# Side-chain swaps in a minibinder for Immunity protein 50

The target is Immunity protein 50 from Cyclobacteriaceae.

Target sequence: MNVSQEILNGLYGSEIQSIDFDFSRNSITFDLRISEAGKSRSFKLVFNEVLRYKVNKDRADEKWEFISVAEIFHLPELGAEYSIEESEKANYNYLFDGDGFEIFIMAGSLNLQES

Starting binder: MSRQVRKILHRSFKRAVEISASEGIDLEEAYFEELREAFDEGGIEVPDEEIRELARAFIRNNPKLYRRYWDRAR

Co-folded model of the target and the binder:
Amino acid sequence: MNVSQEILNGLYGSEIQSIDFDFSRNSITFDLRISEAGKSRSFKLVFNEVLRYKVNKDRADEKWEFISVAEIFHLPELGAEYSIEESEKANYNYLFDGDGFEIFIMAGSLNLQES
Amino acid sequence: MSRQVRKILHRSFKRAVEISASEGIDLEEAYFEELREAFDEGGIEVPDEEIRELARAFIRNNPKLYRRYWDRAR
């Protein structure tokens, strides 16, 4: 199932429990937790058929009680108003921004599973 | 808007909600102070009036994000 940008927007502010880079299966899995109104829901956001990725550390020195999702973009759907280098848009189709880091991903597919 | 600025907006918002929840400080004021400090640390000159406009707009446009950080910070 294709995960739309609107679905990705719904993940903003969720807590990142773990990030798993599986080189043998060419996948990246984000374990996410959303707590709202005293209820907790868990999700796995799975990038499959990953051809390449890069991780950039934005900041090293913040004390974070939890690490959260800031933004997630499907780069081909991104409007001109969001400034991304053309070389990055040529080499990657997703950008995952979290607290203190960002990951650019070239993936063949993406799915979201409630755990 | 530059990606550096967007990252500052998000990071400072999370901290502002945490401060507001723990100390009872008005969210807009906490966010303004966090943004001003972050812009200064980043060497980005933004007039105070523009920082307040950014703060107000972000708060208004992101009620889900506020609720998630508030619920976690409580």

Every structure and outcome here is a computed prediction, not a lab measurement.

## Trial 1: L65I and R72V

The starting binder is the first template, the design to beat. In its fourth helix, L65 rests against target Y12, while R72 forms a salt bridge with target E15 and touches target F66.

One would expect the L65I/R72V variant to bind more weakly than the template. Both hydrophobic contacts survive, and binder H10 gains contact with target Y12, but valine cannot pair with a glutamate. The missing bridge is a likely cause, though either swap could contribute.

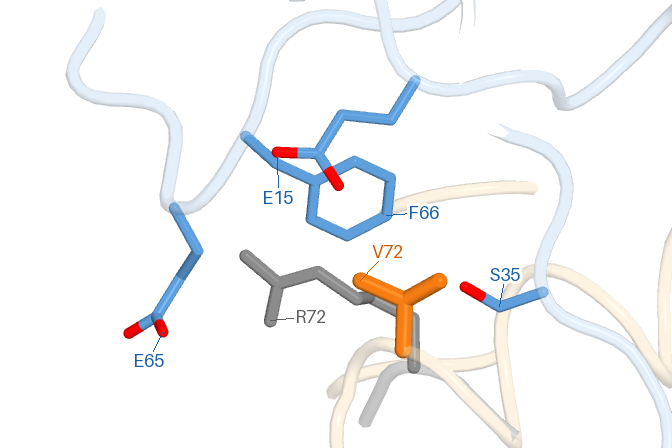
R72V near target E15, S35, E65 and F66, with the old side chain in gray, the new one in orange and target residues in blue. Only one of the repeated predictions is pictured each time, with dashes for its possible hydrogen bonds; only those that persist from model to model count as bonds in the text.

## Trial 2: H10Y and L65Y

Tyrosines replace binder H10, which lies in the first helix against target A70 and E71, and binder L65, beside target Y12.

With both swaps made, the binder is predicted to hold the target more loosely. Both new rings touch target Y12, and binder Y65 hydrogen-bonds to the backbone of target N9. Crowding is conceivable, but the contacts offer no clear explanation.

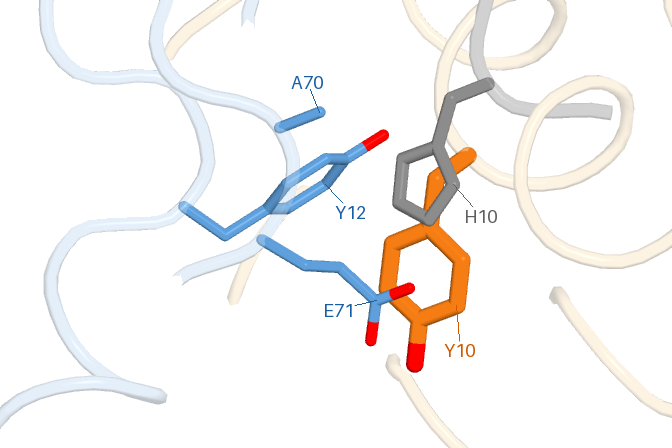
H10Y with target Y12, A70 and E71.

## Trial 3: K7N and R72Q

Consider K7N together with R72Q. Binder K7, in the first helix, forms salt bridges with target D58 and E102, as binder R72 does with target E15.

Predicted affinity falls sharply, and the variant cannot be placed reliably on the target. Removing positive charges that face acidic residues probably hurts, although this trial cannot divide the blame.

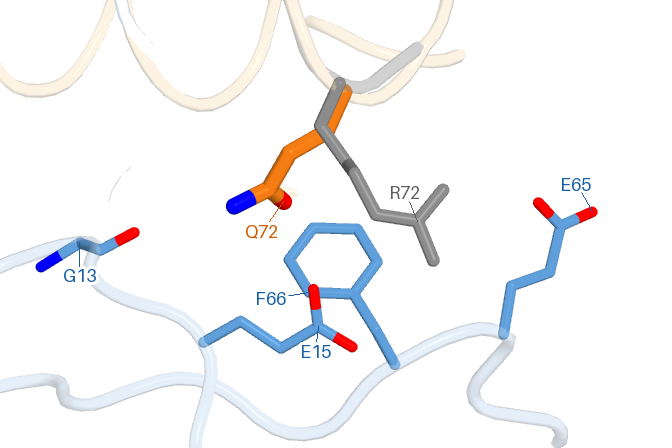
R72Q, overlaid on the template's pose, with target G13, E15, E65 and F66.

## Trial 4: R3L

Binder R3, early in the first helix, pairs with target E88 and E102 and leans on target F104.

One would expect R3L to bind more weakly than the template. Its position on the target is uncertain, so new contacts cannot be trusted. Presumably a hydrophobic side chain cannot make up for the arginine's salt bridges.

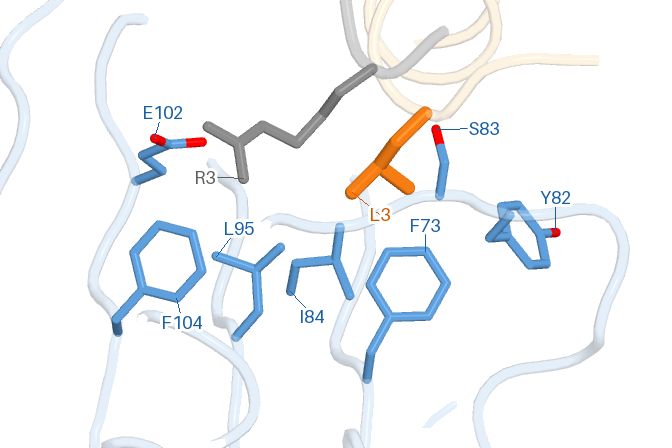
R3L with target F73, Y82, S83, I84, L95, E102 and F104.

## Trial 5: R68K

From the fourth helix, binder R68 hydrogen-bonds to the target backbone at G10 and Y12, touches target G13 and I34, and pairs with target E36.

Once lysine takes its place, predicted binding is much looser, with no dependable bound structure. Lysine keeps the charge, which suggests that this site needs arginine's flat guanidinium group and its ability to donate hydrogen bonds in several directions.

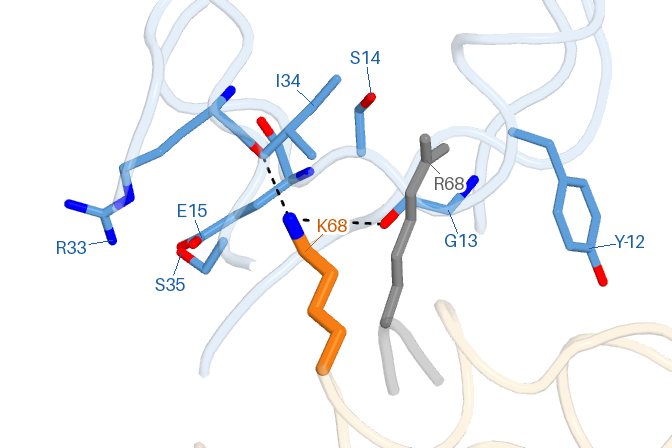
R68K with target Y12, G13, I34 and their neighbors.

## Trial 6: K7Y

Consider K7Y, which puts an aromatic ring where the binder's lysine bridges target D58 and E102.

Computed affinity is far below the template's, and no trustworthy pose emerges. A bulky, neutral side chain is probably a poor partner for these clustered carboxylates.

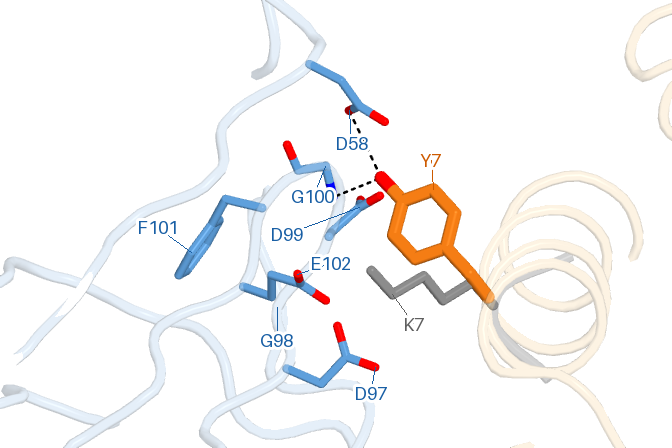
K7Y with target D58, D97, D99, E102 and their neighbors.

## Trial 7: Y69F

Binder Y69, in the fourth helix, sits against target G13 and F66 and hydrogen-bonds to target S68. Y69F removes its hydroxyl.

One would expect this variant to bind about as tightly as the template, which stays unchanged. The phenylalanine touches the same target residues without the hydrogen bond, so the ring seems to do most of the work in this setting.

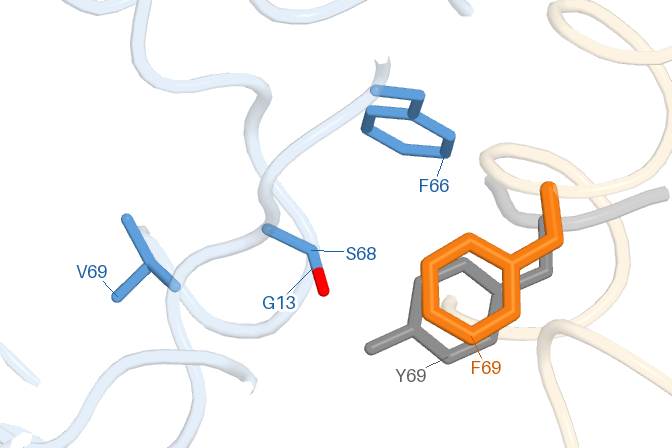
Y69F with target G13, F66, S68 and V69.

## Trial 8: R15M and E41D

Binder R15, in the first helix, forms a salt bridge with target E62. Binder E41, in the second, has no lasting contact with the target.

With R15M and E41D in place, the binder is predicted to bind more loosely, and its placement becomes uncertain. The lost charge pair may be responsible, but aspartate also favors helices less than glutamate does.

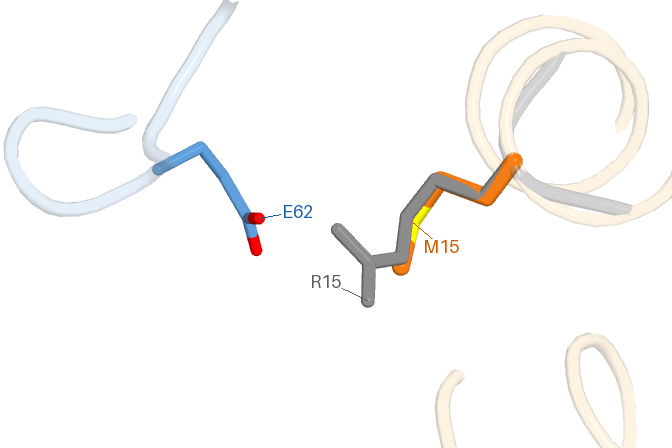
R15M, overlaid on the template's pose, with target E62.

## Trial 9: S22R

Consider S22R, farther along the binder's first helix, where the serine makes no consistent contact with the target.

Predicted affinity rises. The new R22 forms a salt bridge with target E65, so the longer, charged side chain apparently recruits an acid that serine could not reach. S22R is carried forward into the template.

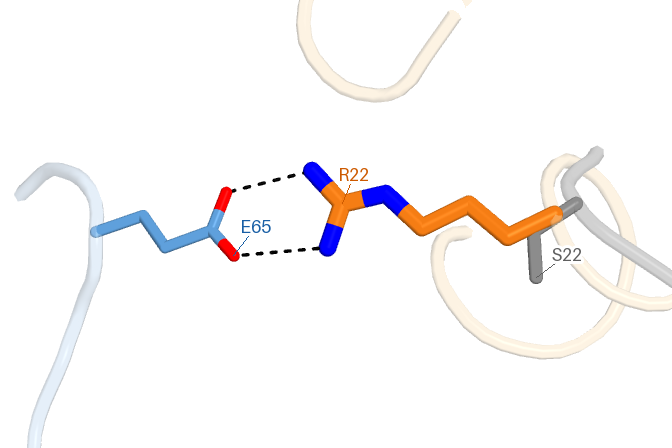
S22R with target E65.

## Trial 10: R72Q

In the updated template, binder R72 still pairs with target E15 and lies against target F66.

One would expect R72Q alone to weaken binding. Glutamine keeps the contact with target F66 and hydrogen-bonds to target S68 and the backbone of target G13. These neutral bonds seem to be worth less than the salt bridge they replace.

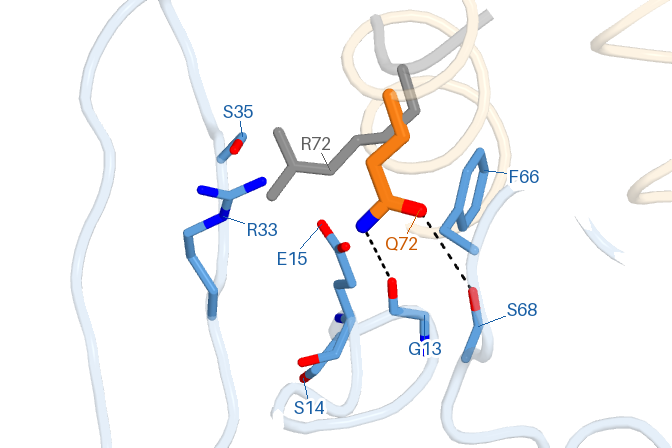
R72Q with target G13, E15, F66, S68 and their neighbors.

## Trial 11: R3L

Here R3L is made alongside the inherited S22R. In this template, binder R3 bridges to target E102 and touches target F104.

Once the leucine is in, modelled binding loosens. It settles against target F73 and I84, while binder R11 gains a salt bridge with target D58. Neither change appears to repay the loss of charge at position 3.

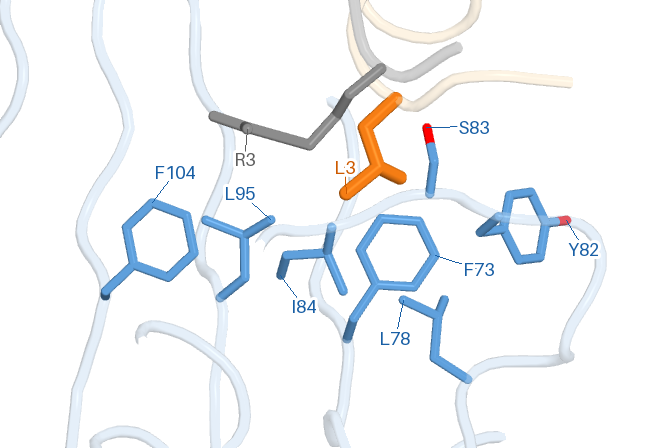
R3L with target F73, I84, F104 and their neighbors.

## Trial 12: R15L and R72L

Consider leucine at both binder R15, which now rests on target W64, and binder R72, the partner of target E15 and F66.

Predicted affinity drops steeply, leaving no reliable picture of the complex. Leucine might suit the aromatic neighbors, but shedding positive charge against this acidic surface probably matters more. Neither swap's share can be isolated.

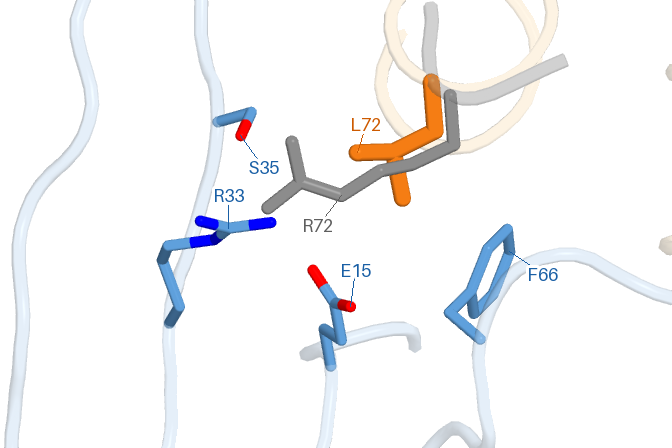
R72L with target E15, R33, S35 and F66.

## Trial 13: Y69F

Y69F is now made in the S22R template, where binder Y69 lies against target G13 and S68.

One would expect this variant to bind more weakly. The ring keeps those neighbors and adds target F66. Elsewhere, binder H10 trades target E71 for target Y12 and S68, and binder K14 loses its hydrogen bond to target S68. These shifts may explain the difference from trial 7, since the ring's own contacts do not.

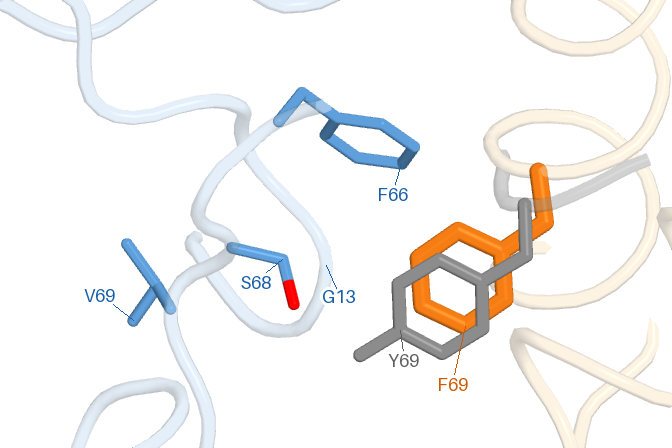
Y69F beside target G13, F66, S68 and V69.

## Trial 14: R3L and R15K

Both swaps fall in the binder's first helix, where R3 meets target E102 and F104, and R15 touches target W64.

With the pair in place, the binder is expected to bind far more loosely. Binder L3 lies against target F73 and Y82, while binder K15 keeps target W64 and bridges to target E62. Losing R3 probably contributes, as it did alone, but the contacts do not explain the larger drop.

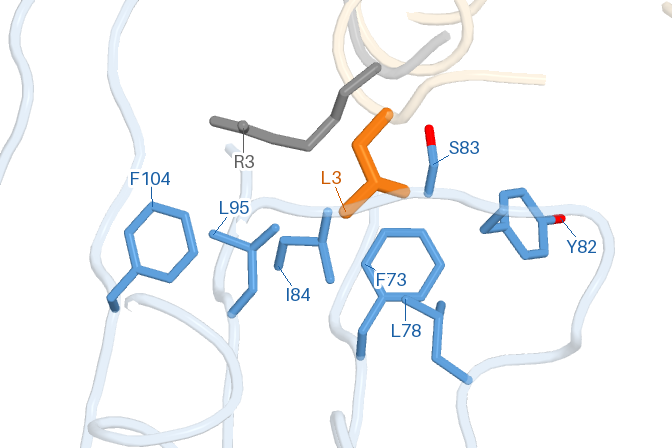
R3L with target F73, Y82, F104 and their neighbors.

## Trial 15: E37R and L65A

Consider E37R with L65A. Binder E37, in the second helix, has no regular partner on the target, while binder L65 touches target Y12.

Predicted affinity rises greatly, and both swaps join S22R in the template. Binder A65 still touches target Y12, and binder H10, F13 and F58 now close around that ring too. The smaller side chain may let the tyrosine sit deeper. Binder R37 finds no steady partner, but reversing its charge could strengthen long-range attraction to the acidic target. Neither swap can claim the gain alone.

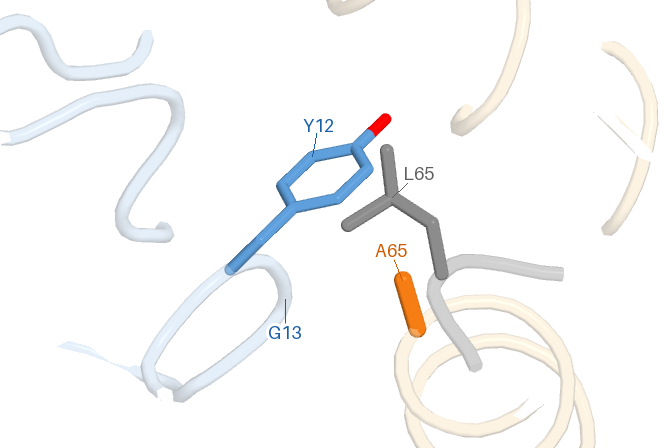
L65A with target Y12 and G13.

## Trial 16: F58L

Binder F58, in the third helix, is among the residues now surrounding target Y12.

One would expect F58L to bind about as tightly as the template, and the swap is not kept. Leucine makes no lasting target contact, while binder H10 gains hydrogen bonds to target Y12 and E71. The aromatic contact may be dispensable, or those bonds may compensate.

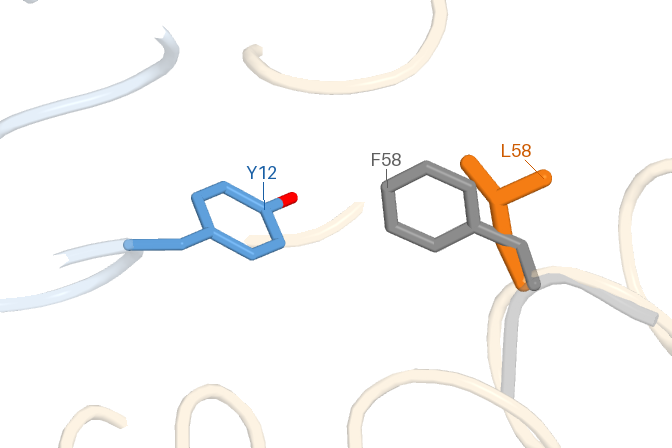
F58L with target Y12.

## Trial 17: H10N

Binder H10 nestles against target Y12, A70 and E71, with a backbone hydrogen bond to that tyrosine.

Once asparagine replaces it, predicted binding is much as before, and the template keeps histidine. Binder N10 retains the same neighbors and hydrogen-bonds to target Y12 and E71, suggesting that another compact polar residue can do this job.

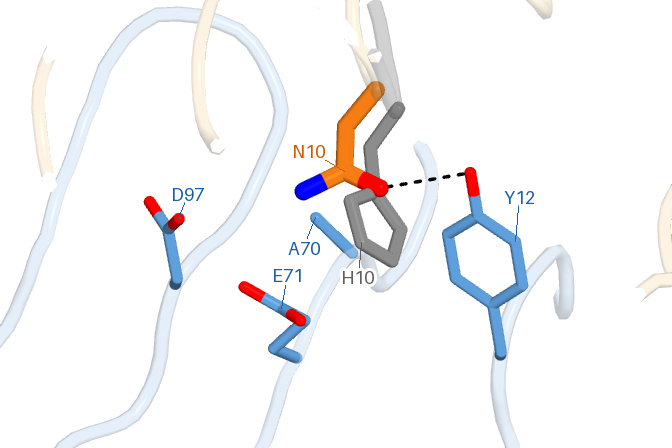
H10N with target Y12, A70, E71 and D97.

## Trial 18: K7A

Consider K7A, which trims the binder lysine between target D58 and E102 to a methyl group.

Computed affinity is greatly lowered, and alanine has no stable contact with the target. Since a small residue and the bulky tyrosine both fare badly here, the lost salt bridges are a likelier explanation than size.

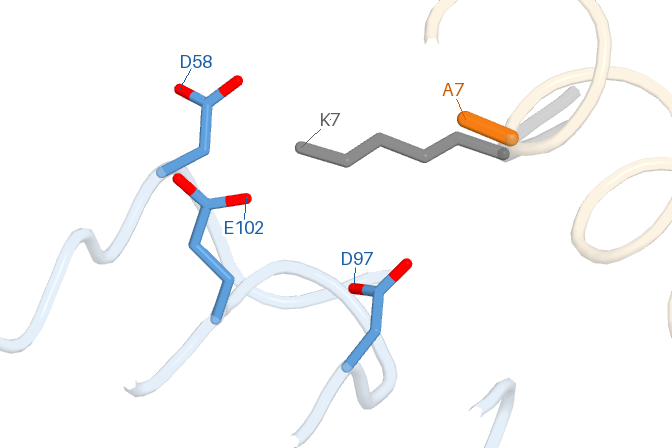
K7A with target D58, D97 and E102.

## Trial 19: R72Q

R72Q is made in the template carrying S22R, E37R and L65A, where binder R72 still meets target E15 and F66.

One would expect far weaker binding from this variant. Glutamine stays against target F66, but the salt bridge disappears, as does the hydrogen bond from binder Y69 to target S68. As in trial 10, the charge pair appears to be what glutamine cannot replace.

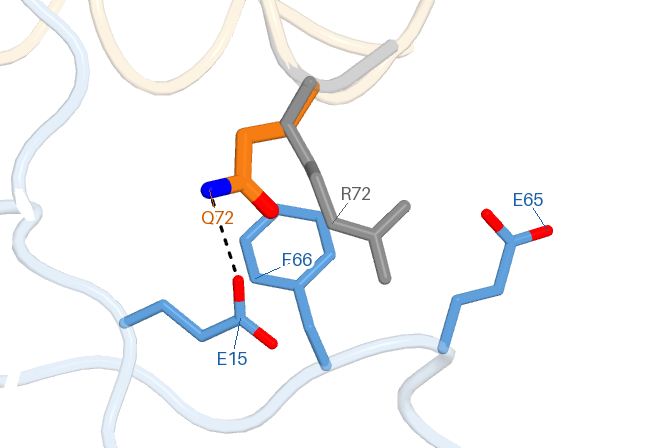
R72Q with target E15, E65 and F66.

## The final design: S22R, E37R and L65A

The best design is the one from trial 15. It has a confidently modelled interface and is predicted to bind far more tightly than the starting binder.

Final sequence: MSRQVRKILHRSFKRAVEISAREGIDLEEAYFEELRRAFDEGGIEVPDEEIRELARAFIRNNPKAYRRYWDRAR

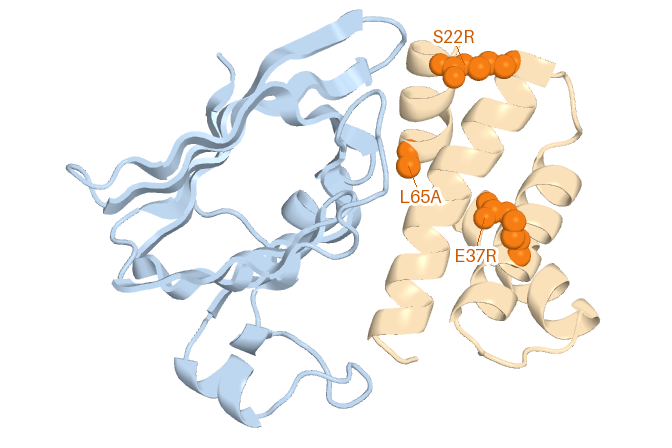
The whole final complex, with the target in pale blue, the binder in pale orange and the S22R, E37R and L65A side chains as orange spheres.

## What this target wants from a binder

The predictions favor long, positively charged side chains on the binder's first and fourth helices, placed opposite the target's acids. Binder R3 pairs with target E88 and E102, binder K7 with target D58 and E102, and binder R72 with target E15. An arginine at binder position 22 extends the pattern to target E65. Position 68 favors arginine over lysine, probably for its hydrogen bonds to the target backbone. Binder R6 and K14 also form salt bridges, with target E71 and D99, but are untested, and binder R15 changes only alongside other swaps.

Around target Y12, the favored arrangement is a small alanine at binder position 65 with neighboring side chains gathered around the ring, although its benefit cannot be separated from that of E37R. On the binder, position 10 accepts histidine or asparagine, and position 58 phenylalanine or leucine. Tyrosine is the safer choice at 69, where phenylalanine is neutral in one template and costly in another.

Above all, the predictions argue against neutralizing binder positions 3, 7 and 72, even in exchange for new hydrophobic contacts or hydrogen bonds. They also disfavor placing tyrosines at both 10 and 65.